# Nanobody substitutions against a PqqD family protein

Target, a PqqD family protein from Eubacteriales: MKIKNGFVMKEVAGSNVVVKVCGNVDFDSMMTLNESAAILWKKLEDGADFAQLIETLLTEYETNRKTAEKDVLVFVKKLEDAGILE

Starting nanobody binder, numbered sequentially: QVQLQESGGGLVQAGGSLRLSCAASGSDLSTLISGWYRQAPGKEREFVATILSGGWIHYADSVKGRFTISRDNAKNTVYLQMNSLKPEDTAVYYCAVIEVSPDYSNDGYEYWGQGTQVTVSS

Modelled complex:
């Protein structure tokens, strides 16, 4: 799983914001990511599978595997629904 | 509210095959995260396979190459084809779905079936 070309994450006013860039920034495509989602986004920029994303959350947070698995599934679904994943 | 009903469990010899079905009502599986989990006696429930709404599929390492998850949107049913069964696959198998709110205001709401027993004899 990897982020498609043409999507970038930038910090705006203390928030992480994903926008589509096709020559110009498409402000109608903005998506806000919380801190954990932004960390997962960075992993997906280089390409990652579910196991790598789950281990990232387990390393960065005091959480359990069951919660981390659910959070990754929900985040990947959001990206899949938005057409951002390849 | 989503209702899930598993079927297709039973007793099979090692090396055999079974196909589990999970029929859903109350929501459209094509918009949900769907999966199979299992719980062997004396163990915690563990992940087996997941299919996302857009068709991304993930398997536990222990079942890769032997199990296949699929979805029939017309029947609102998710399947688990289990081939090359081993005694360690003996467990109660659960169908589960996650319904995500459109605004991400919650962690996704989980719905679970009642489970179906799979027993693999040596």
């Amino acid at each position: 799983m990897k982020i498609k070309n043409g999507f970038v994450m930038k910090e705006v006013a203390g928030s992480n914001v994903v926008v589509k860039v096709c020559g110009n920034v498409d402000f109608d495509s903005m998506m806000t990511l919380n801190e954990s989602a932004a960390i997962l986004w960075k992993k997906l920029e280089d390409g990652a599978d579910f196991a790598q994303l789950i281990e990232t959350l387990l390393t960065e947070y005091e959480t359990n595997r069951k919660t981390a698995e659910k959070d990754v599934l929900v985040f990947v679904k959001k990206l899949e629904d938005a057409g951002i994943l390849e | 509210q989503v209702q899930l009903q598993e079927s297709g469990g039973g007793l099979v010899q090692a090396g055999g095959s079974l196909r589990l079905s999970c029929a859903a009502s109350g929501s459209d599986l094509s918009t949900l995260i769907s999966g199979w989990y299992r719980q062997a006696p004396g163990k915690e429930r563990e992940f087996v396979a997941t299919i996302l709404s857009g068709g991304w599929i993930h398997y536990a390492d222990s079942v890769k190459g032997r199990f296949t998850i699929s979805r029939d949107n017309a029947k609102n049913t998710v399947y688990l084809q289990m081939n090359s069964l081993k005694p360690e696959d003996t467990a109660v198998y659960y169908c589960a779905v996650i319904e995500v709110s459109p605004d991400y205001s919650n962690d996704g709401y989980e719905y679970w079936g009642q489970g179906t027993q799979v027993t693999v004899s040596s």

All structures and binding effects described here are computed predictions, not experimental findings.

## Phenylalanine in place of His58

This CDR2 substitution is expected to enhance affinity. Histidine meets only target Phe50, whereas phenylalanine also reaches target Met1, Leu73 and Val76, a hydrophobic patch that probably suits the nonpolar ring. The variant becomes the baseline.

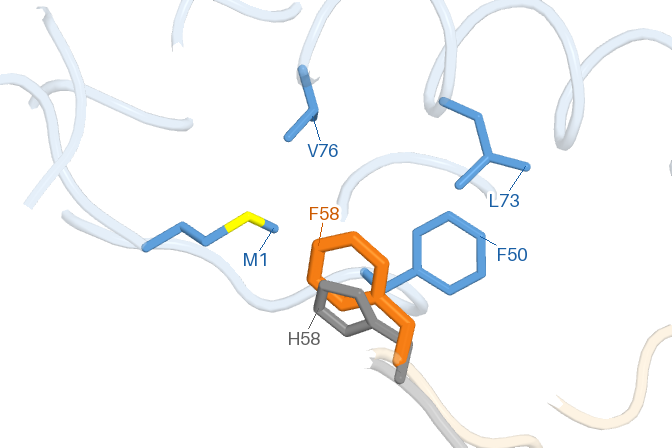
Phenylalanine (orange) in place of His58 (gray), with target Met1, Phe50, Leu73 and Val76 (blue). Throughout, dashed lines are the polar contacts of just the one model drawn; the discussion ignores those that don't recur across predictions.

## Serine in place of Asp28, leucine in place of Asn106

Predicted affinity is essentially unchanged, so the baseline stays. Neither residue at binder position 28 makes steady contact. Unlike asparagine, Leu106 in CDR3 rests against target Lys70, Asp71 and Val74, but losses at binder Ile33, Ser53 and Phe58 may offset this.

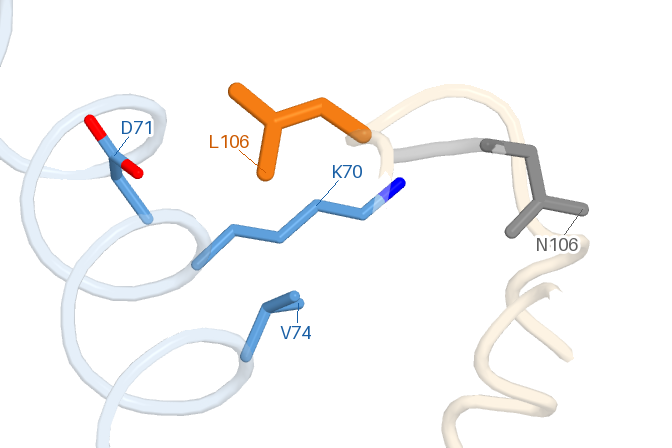
Leucine in place of Asn106, with target Lys70, Asp71 and Val74.

## Tryptophan in place of Tyr104

This substitution is expected to reduce affinity. Tyrosine's hydrogen bond to target Asp81 disappears, while tryptophan reaches a hydrophobic patch including target Met31, Leu33, Phe75 and Leu79. The broader contact does not explain the decline.

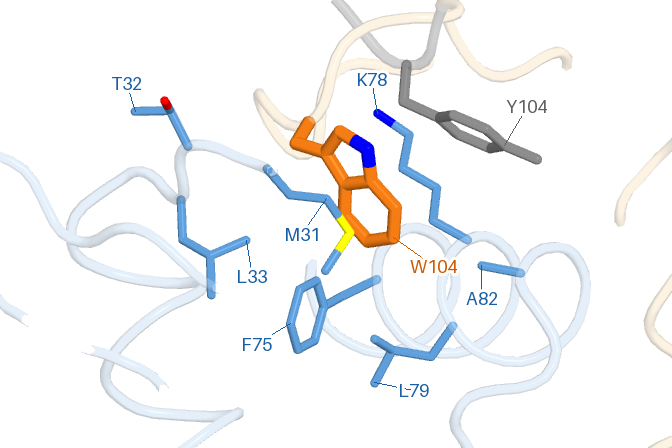
Tryptophan in place of Tyr104, with target Met31, Leu33, Phe75 and Leu79.

## Glycines in place of Ser101 and Asp103, tryptophan in place of Tyr104, leucine in place of Asn106

Together, these substitutions are expected to enhance affinity, and all enter the baseline. Both glycines gain backbone hydrogen bonds to target Lys78. Binder Trp104 covers the patch around target Met31, while Leu106 lies against target Ser36, Ala37, Asp71 and Phe75. Neither large residue helps in the earlier variants, so the glycines may let CDR3 seat both, though no individual contribution is isolated.

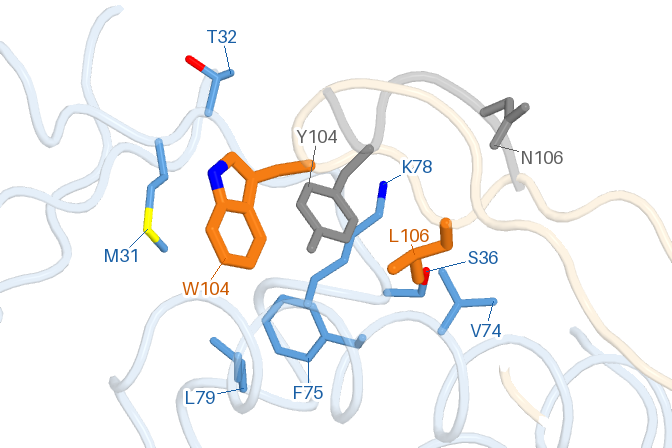
Tryptophan in place of Tyr104 and leucine in place of Asn106, with target Met31, Ser36, Phe75 and Lys78.

## Leucine in place of Asp107, tyrosine in place of Gly108

The pair is expected to reduce affinity. Leucine, like aspartate, only grazes the target, while tyrosine adds contact with target Lys70 and Val74. Binder Pro102 and Ser105 lose backbone hydrogen bonds to target Lys78, suggesting a disturbed loop.

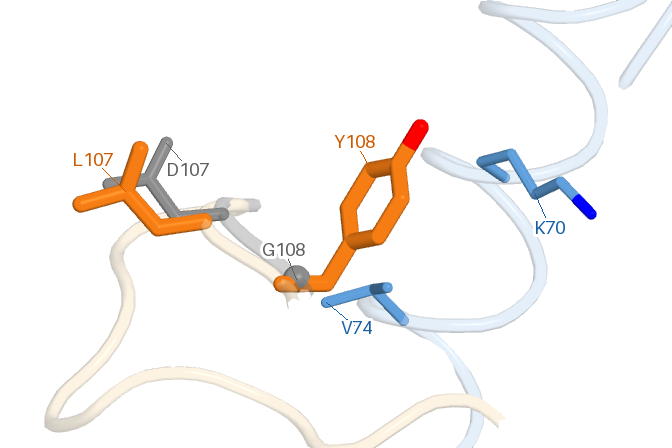
Leucine in place of Asp107 and tyrosine in place of Gly108, with target Lys70 and Val74.

## Glycine in place of Ile33, serine in place of Leu106

A large reduction in affinity is expected. Glycine gives up isoleucine's packing against target Leu73, Val74 and Lys77. Serine hydrogen-bonds to target Ser36 but leaves Ala37 and Phe75. Lost hydrophobic contact is the likely cost.

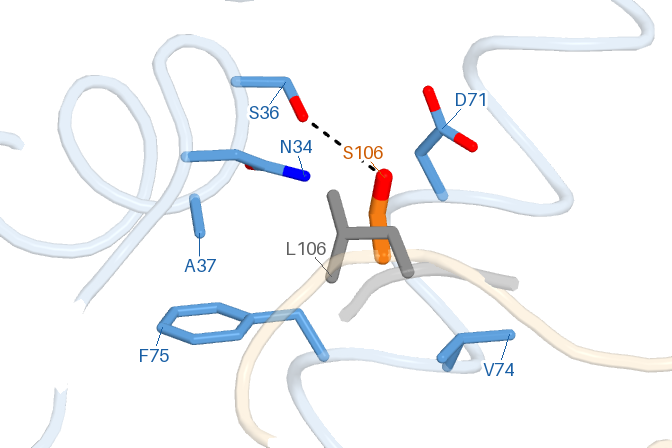
Serine in place of Leu106, with target Ser36, Ala37, Asp71 and Phe75.

## Serine in place of Gly101, aspartate in place of Gly103, phenylalanine in place of Trp104, asparagine in place of Leu106

This variant is expected to reduce affinity sharply. Of tryptophan's partners, phenylalanine keeps only target Lys78, to which binder position 101 no longer hydrogen-bonds. Asparagine makes no lasting contact, so CDR3 appears to lose both hydrophobic anchors.

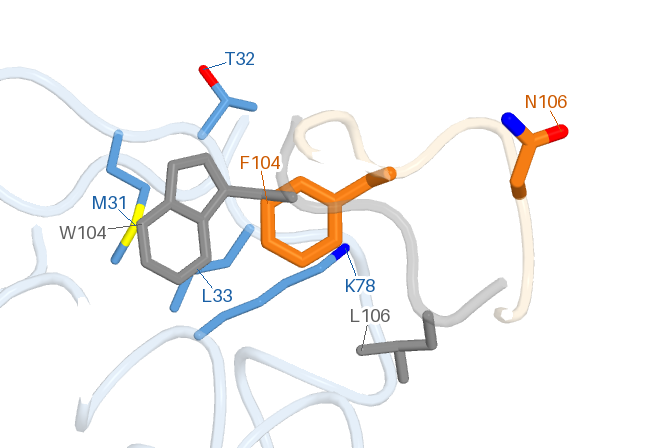
Phenylalanine in place of Trp104 and asparagine in place of Leu106, with target Met31, Leu33 and Lys78.

## Aspartate in place of Thr31, glutamate in place of Gly103

These substitutions are expected to reduce affinity. The positions keep their backbone hydrogen bonds to target Lys77 and Lys78, respectively, but neither acid gains a salt bridge. Binder Pro102 and Leu106 lose backbone bonds, perhaps because CDR3 shifts.

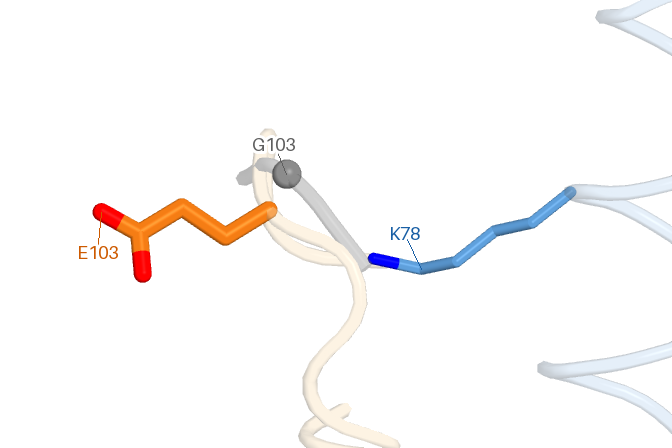
Glutamate in place of Gly103, with target Lys78.

## Phenylalanine in place of Leu52, leucines in place of Phe58 and Trp104, glutamine in place of Gly103

Greatly reduced affinity is expected. The variant removes the aromatic rings covering the patches around target Phe50 and Met31. It cannot be placed reliably on the target, so its contacts offer no explanation.

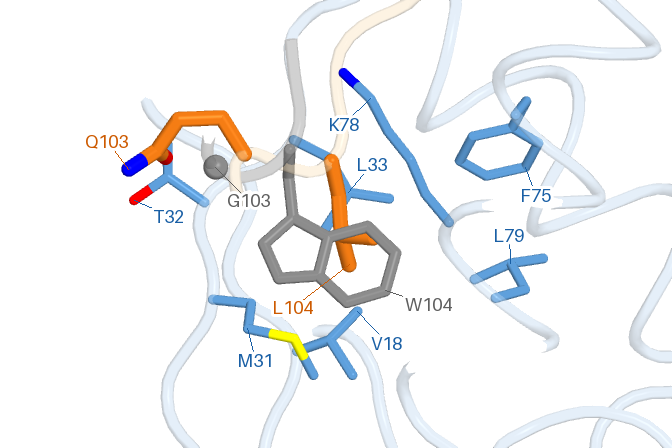
Leucine in place of Trp104 and glutamine in place of Gly103, with target Met31, Phe75 and Lys78.

## Tyrosine in place of Trp56, asparagine in place of Leu106

This combination is expected to reduce affinity. Tyr56 gains hydrogen bonds to target Glu80 and Glu86 but leaves Val76. Binder Asn106 bonds to target Ser36 and Asp71 but leaves Ala37 and Phe75. The polar gains apparently do not repay the lost packing.

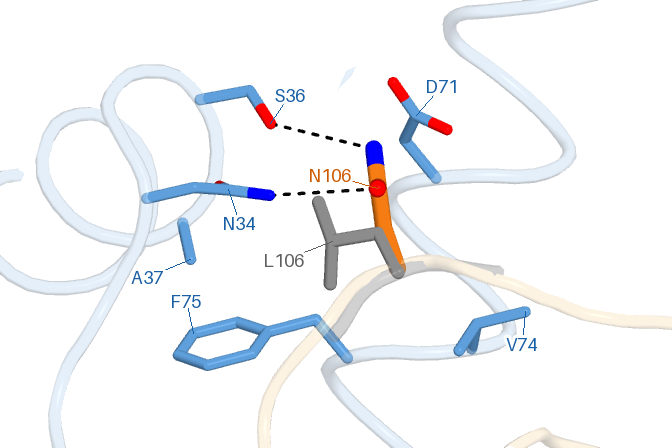
Asparagine in place of Leu106, with target Ser36, Ala37, Asp71 and Phe75.

## Aspartates in place of Trp104 and Leu106

The expected effect is reduced affinity. Binder Asp106 forms a salt bridge with target Lys78 and a hydrogen bond to Asn34, but both positions abandon their hydrophobic partners, which probably suit charged side chains poorly.

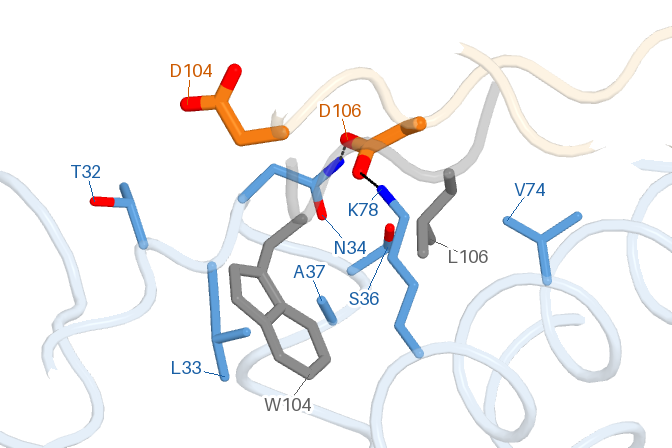
Aspartates in place of Trp104 and Leu106, with target Leu33, Asn34 and Lys78.

## Valine in place of Thr31, glycine in place of Thr50, alanine in place of Ser53, tyrosine in place of Phe58

This set is expected to reduce affinity greatly. Valine preserves the backbone bond to target Lys77, but alanine loses serine's hydrogen bonds to target Lys77 and Asp81. Glycine and tyrosine both lose target Leu73, and tyrosine trades target Met1 and Val76 for Ile54. Any of these losses could contribute.

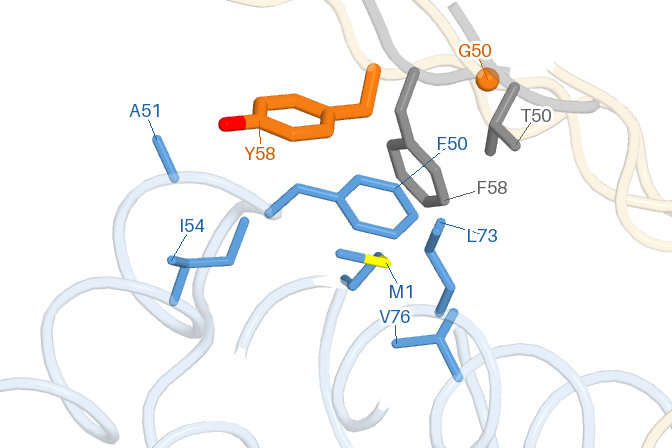
Tyrosine in place of Phe58 and glycine in place of Thr50, with target Phe50, Ile54 and Leu73.

## Isoleucine in place of Leu29

No appreciable change in affinity is expected, and the baseline stands. Neither side chain at this CDR1 position engages the target consistently.

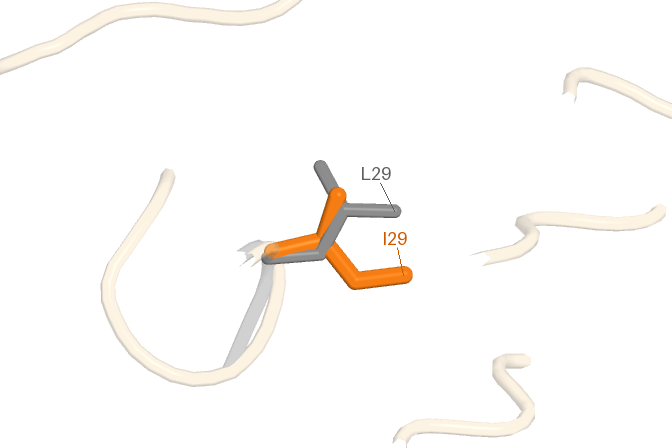
Isoleucine in place of Leu29, with no target residue close enough to show.

## Arginine in place of Trp56, glycine in place of Ser105

The pair is expected to enhance affinity and joins the baseline. Arginine gives up target Val76 and Leu85, keeps Met1 and forms a salt bridge with Glu80. Glycine retains serine's backbone bond to target Lys78. The gain could reflect charge pairing, backbone freedom or both.

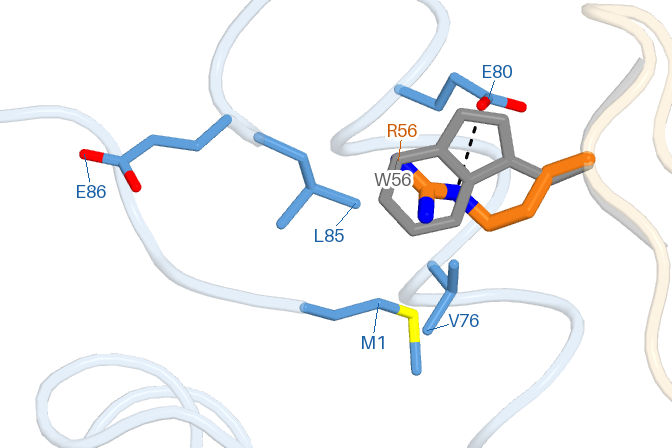
Arginine in place of Trp56, with target Met1, Val76, Glu80 and Leu85.

## Leucine in place of Arg56, tryptophan in place of Phe58

Affinity is expected to stay about level, and neither substitution is kept. The salt bridge to target Glu80 gives way to backbone hydrogen bonds from binder positions 54 to 56. Tryptophan exchanges target Met1 and Val76 for Ile54 and Glu69. These trades may balance.

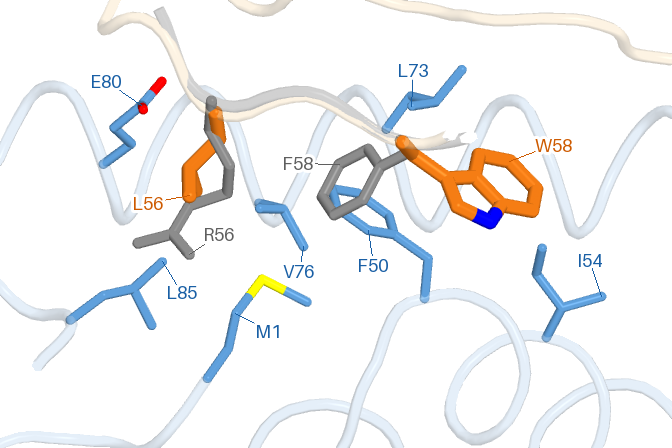
Leucine in place of Arg56 and tryptophan in place of Phe58, with target Phe50, Ile54, Leu73 and Glu80.

## Tyrosine in place of Ile33, glutamate in place of Trp104

A steep reduction in affinity is expected. No dependable model of the complex emerges, so crowding near target Leu73 and a misplaced charge near target Met31 are only possible explanations.

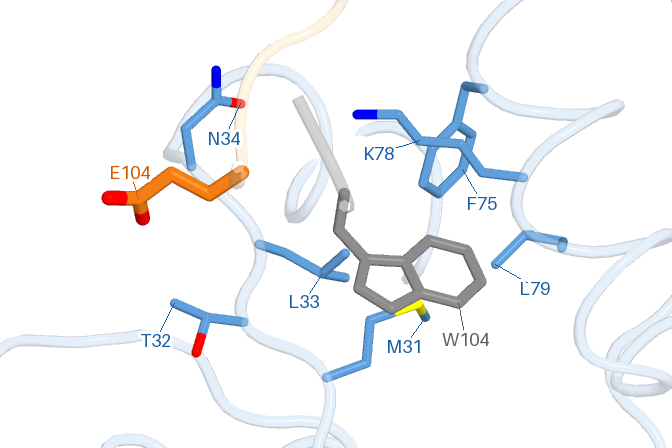
Glutamate in place of Trp104, with target Met31, Lys78 and Leu79.

## Tryptophan in place of Arg56, histidine in place of Phe58, serine in place of Gly101, asparagine in place of Leu106

These reversions are expected to reduce affinity substantially. Serine keeps the backbone bond to target Lys78, but the salt bridge to target Glu80 disappears. Histidine retains only target Phe50, and asparagine loses target Ala37 and Phe75, so thinner hydrophobic packing probably contributes.

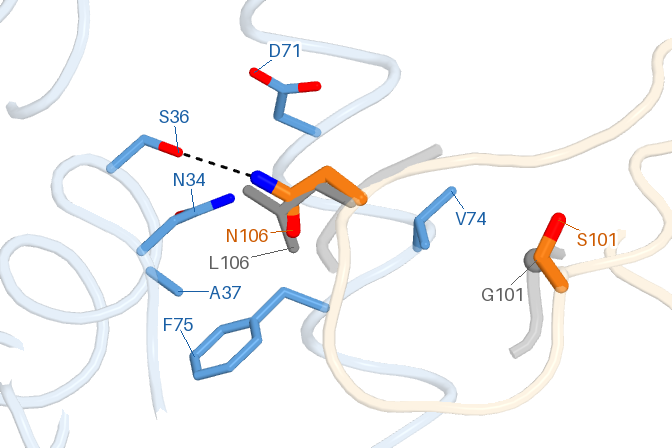
Asparagine in place of Leu106 and serine in place of Gly101, with target Ser36, Asp71 and Phe75.

## Arginines in place of Ser53 and Val100, leucine in place of Phe58, aspartate in place of Glu110

This variant is expected to reduce affinity severely. In the baseline, binder Ser53 and Val100 both touch target Lys77, so arginines might bring crowding and repulsion. The variant's placement is too uncertain to confirm this.

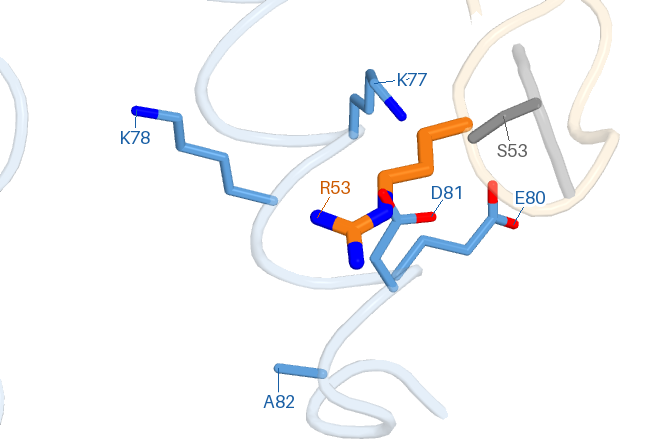
Arginine in place of Ser53, overlaid on the baseline complex, with target Lys77, Glu80 and Asp81.

## Glutamine in place of Gly103, phenylalanine in place of Gly105

Strongly reduced affinity is expected. Glutamine keeps the backbone bond to target Lys78, whereas phenylalanine loses it and rests on target Asn34. Binder Trp104 loses target Ile84, and Leu106 its bond to target Lys70, suggesting that added bulk distorts the loop.

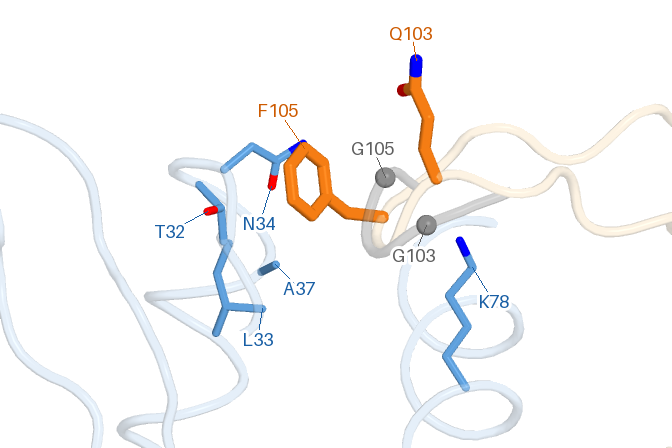
Glutamine in place of Gly103 and phenylalanine in place of Gly105, with target Asn34 and Lys78.

## The resulting design

The best design carries Arg56, Phe58, Gly101, Gly103, Trp104, Gly105 and Leu106, which together are expected to enhance affinity greatly over the starting nanobody.

Its sequence: QVQLQESGGGLVQAGGSLRLSCAASGSDLSTLISGWYRQAPGKEREFVATILSGGRIFYADSVKGRFTISRDNAKNTVYLQMNSLKPEDTAVYYCAVIEVGPGWGLDGYEYWGQGTQVTVSS

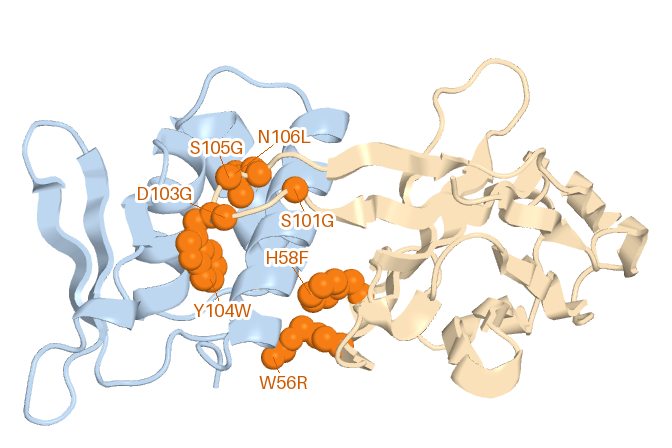
The whole complex, with the target pale blue, the binder pale orange and substituted side chains as orange spheres.

## What the predictions favor

The predictions favor hydrophobic anchors around the target helix bearing Lys70 to Ala82. Binder Phe58 covers target Met1, Phe50, Leu73 and Val76. Binder Trp104 covers target Met31, Leu79, Ala82 and Ile84, and binder Leu106 meets target Ala37 and Phe75. These CDR3 anchors are favored in combination with glycines at 101, 103 and 105, whose backbones hydrogen-bond to target Lys78.

Binder Ile33, Leu52 and Val100 supply aliphatic packing along the helix. Among the polar contacts, binder Ser53 bonds to target Lys77 and Asp81, and binder Arg56 pairs with target Glu80, although a binder with Leu56 and Trp58 fares similarly.

The predictions disfavor variants that make the anchors smaller or polar, or that add bulk at binder positions 103, 105 or 108, even when new contacts appear. Most of this evidence comes from combined substitutions, so it supports the arrangement more firmly than any single residue.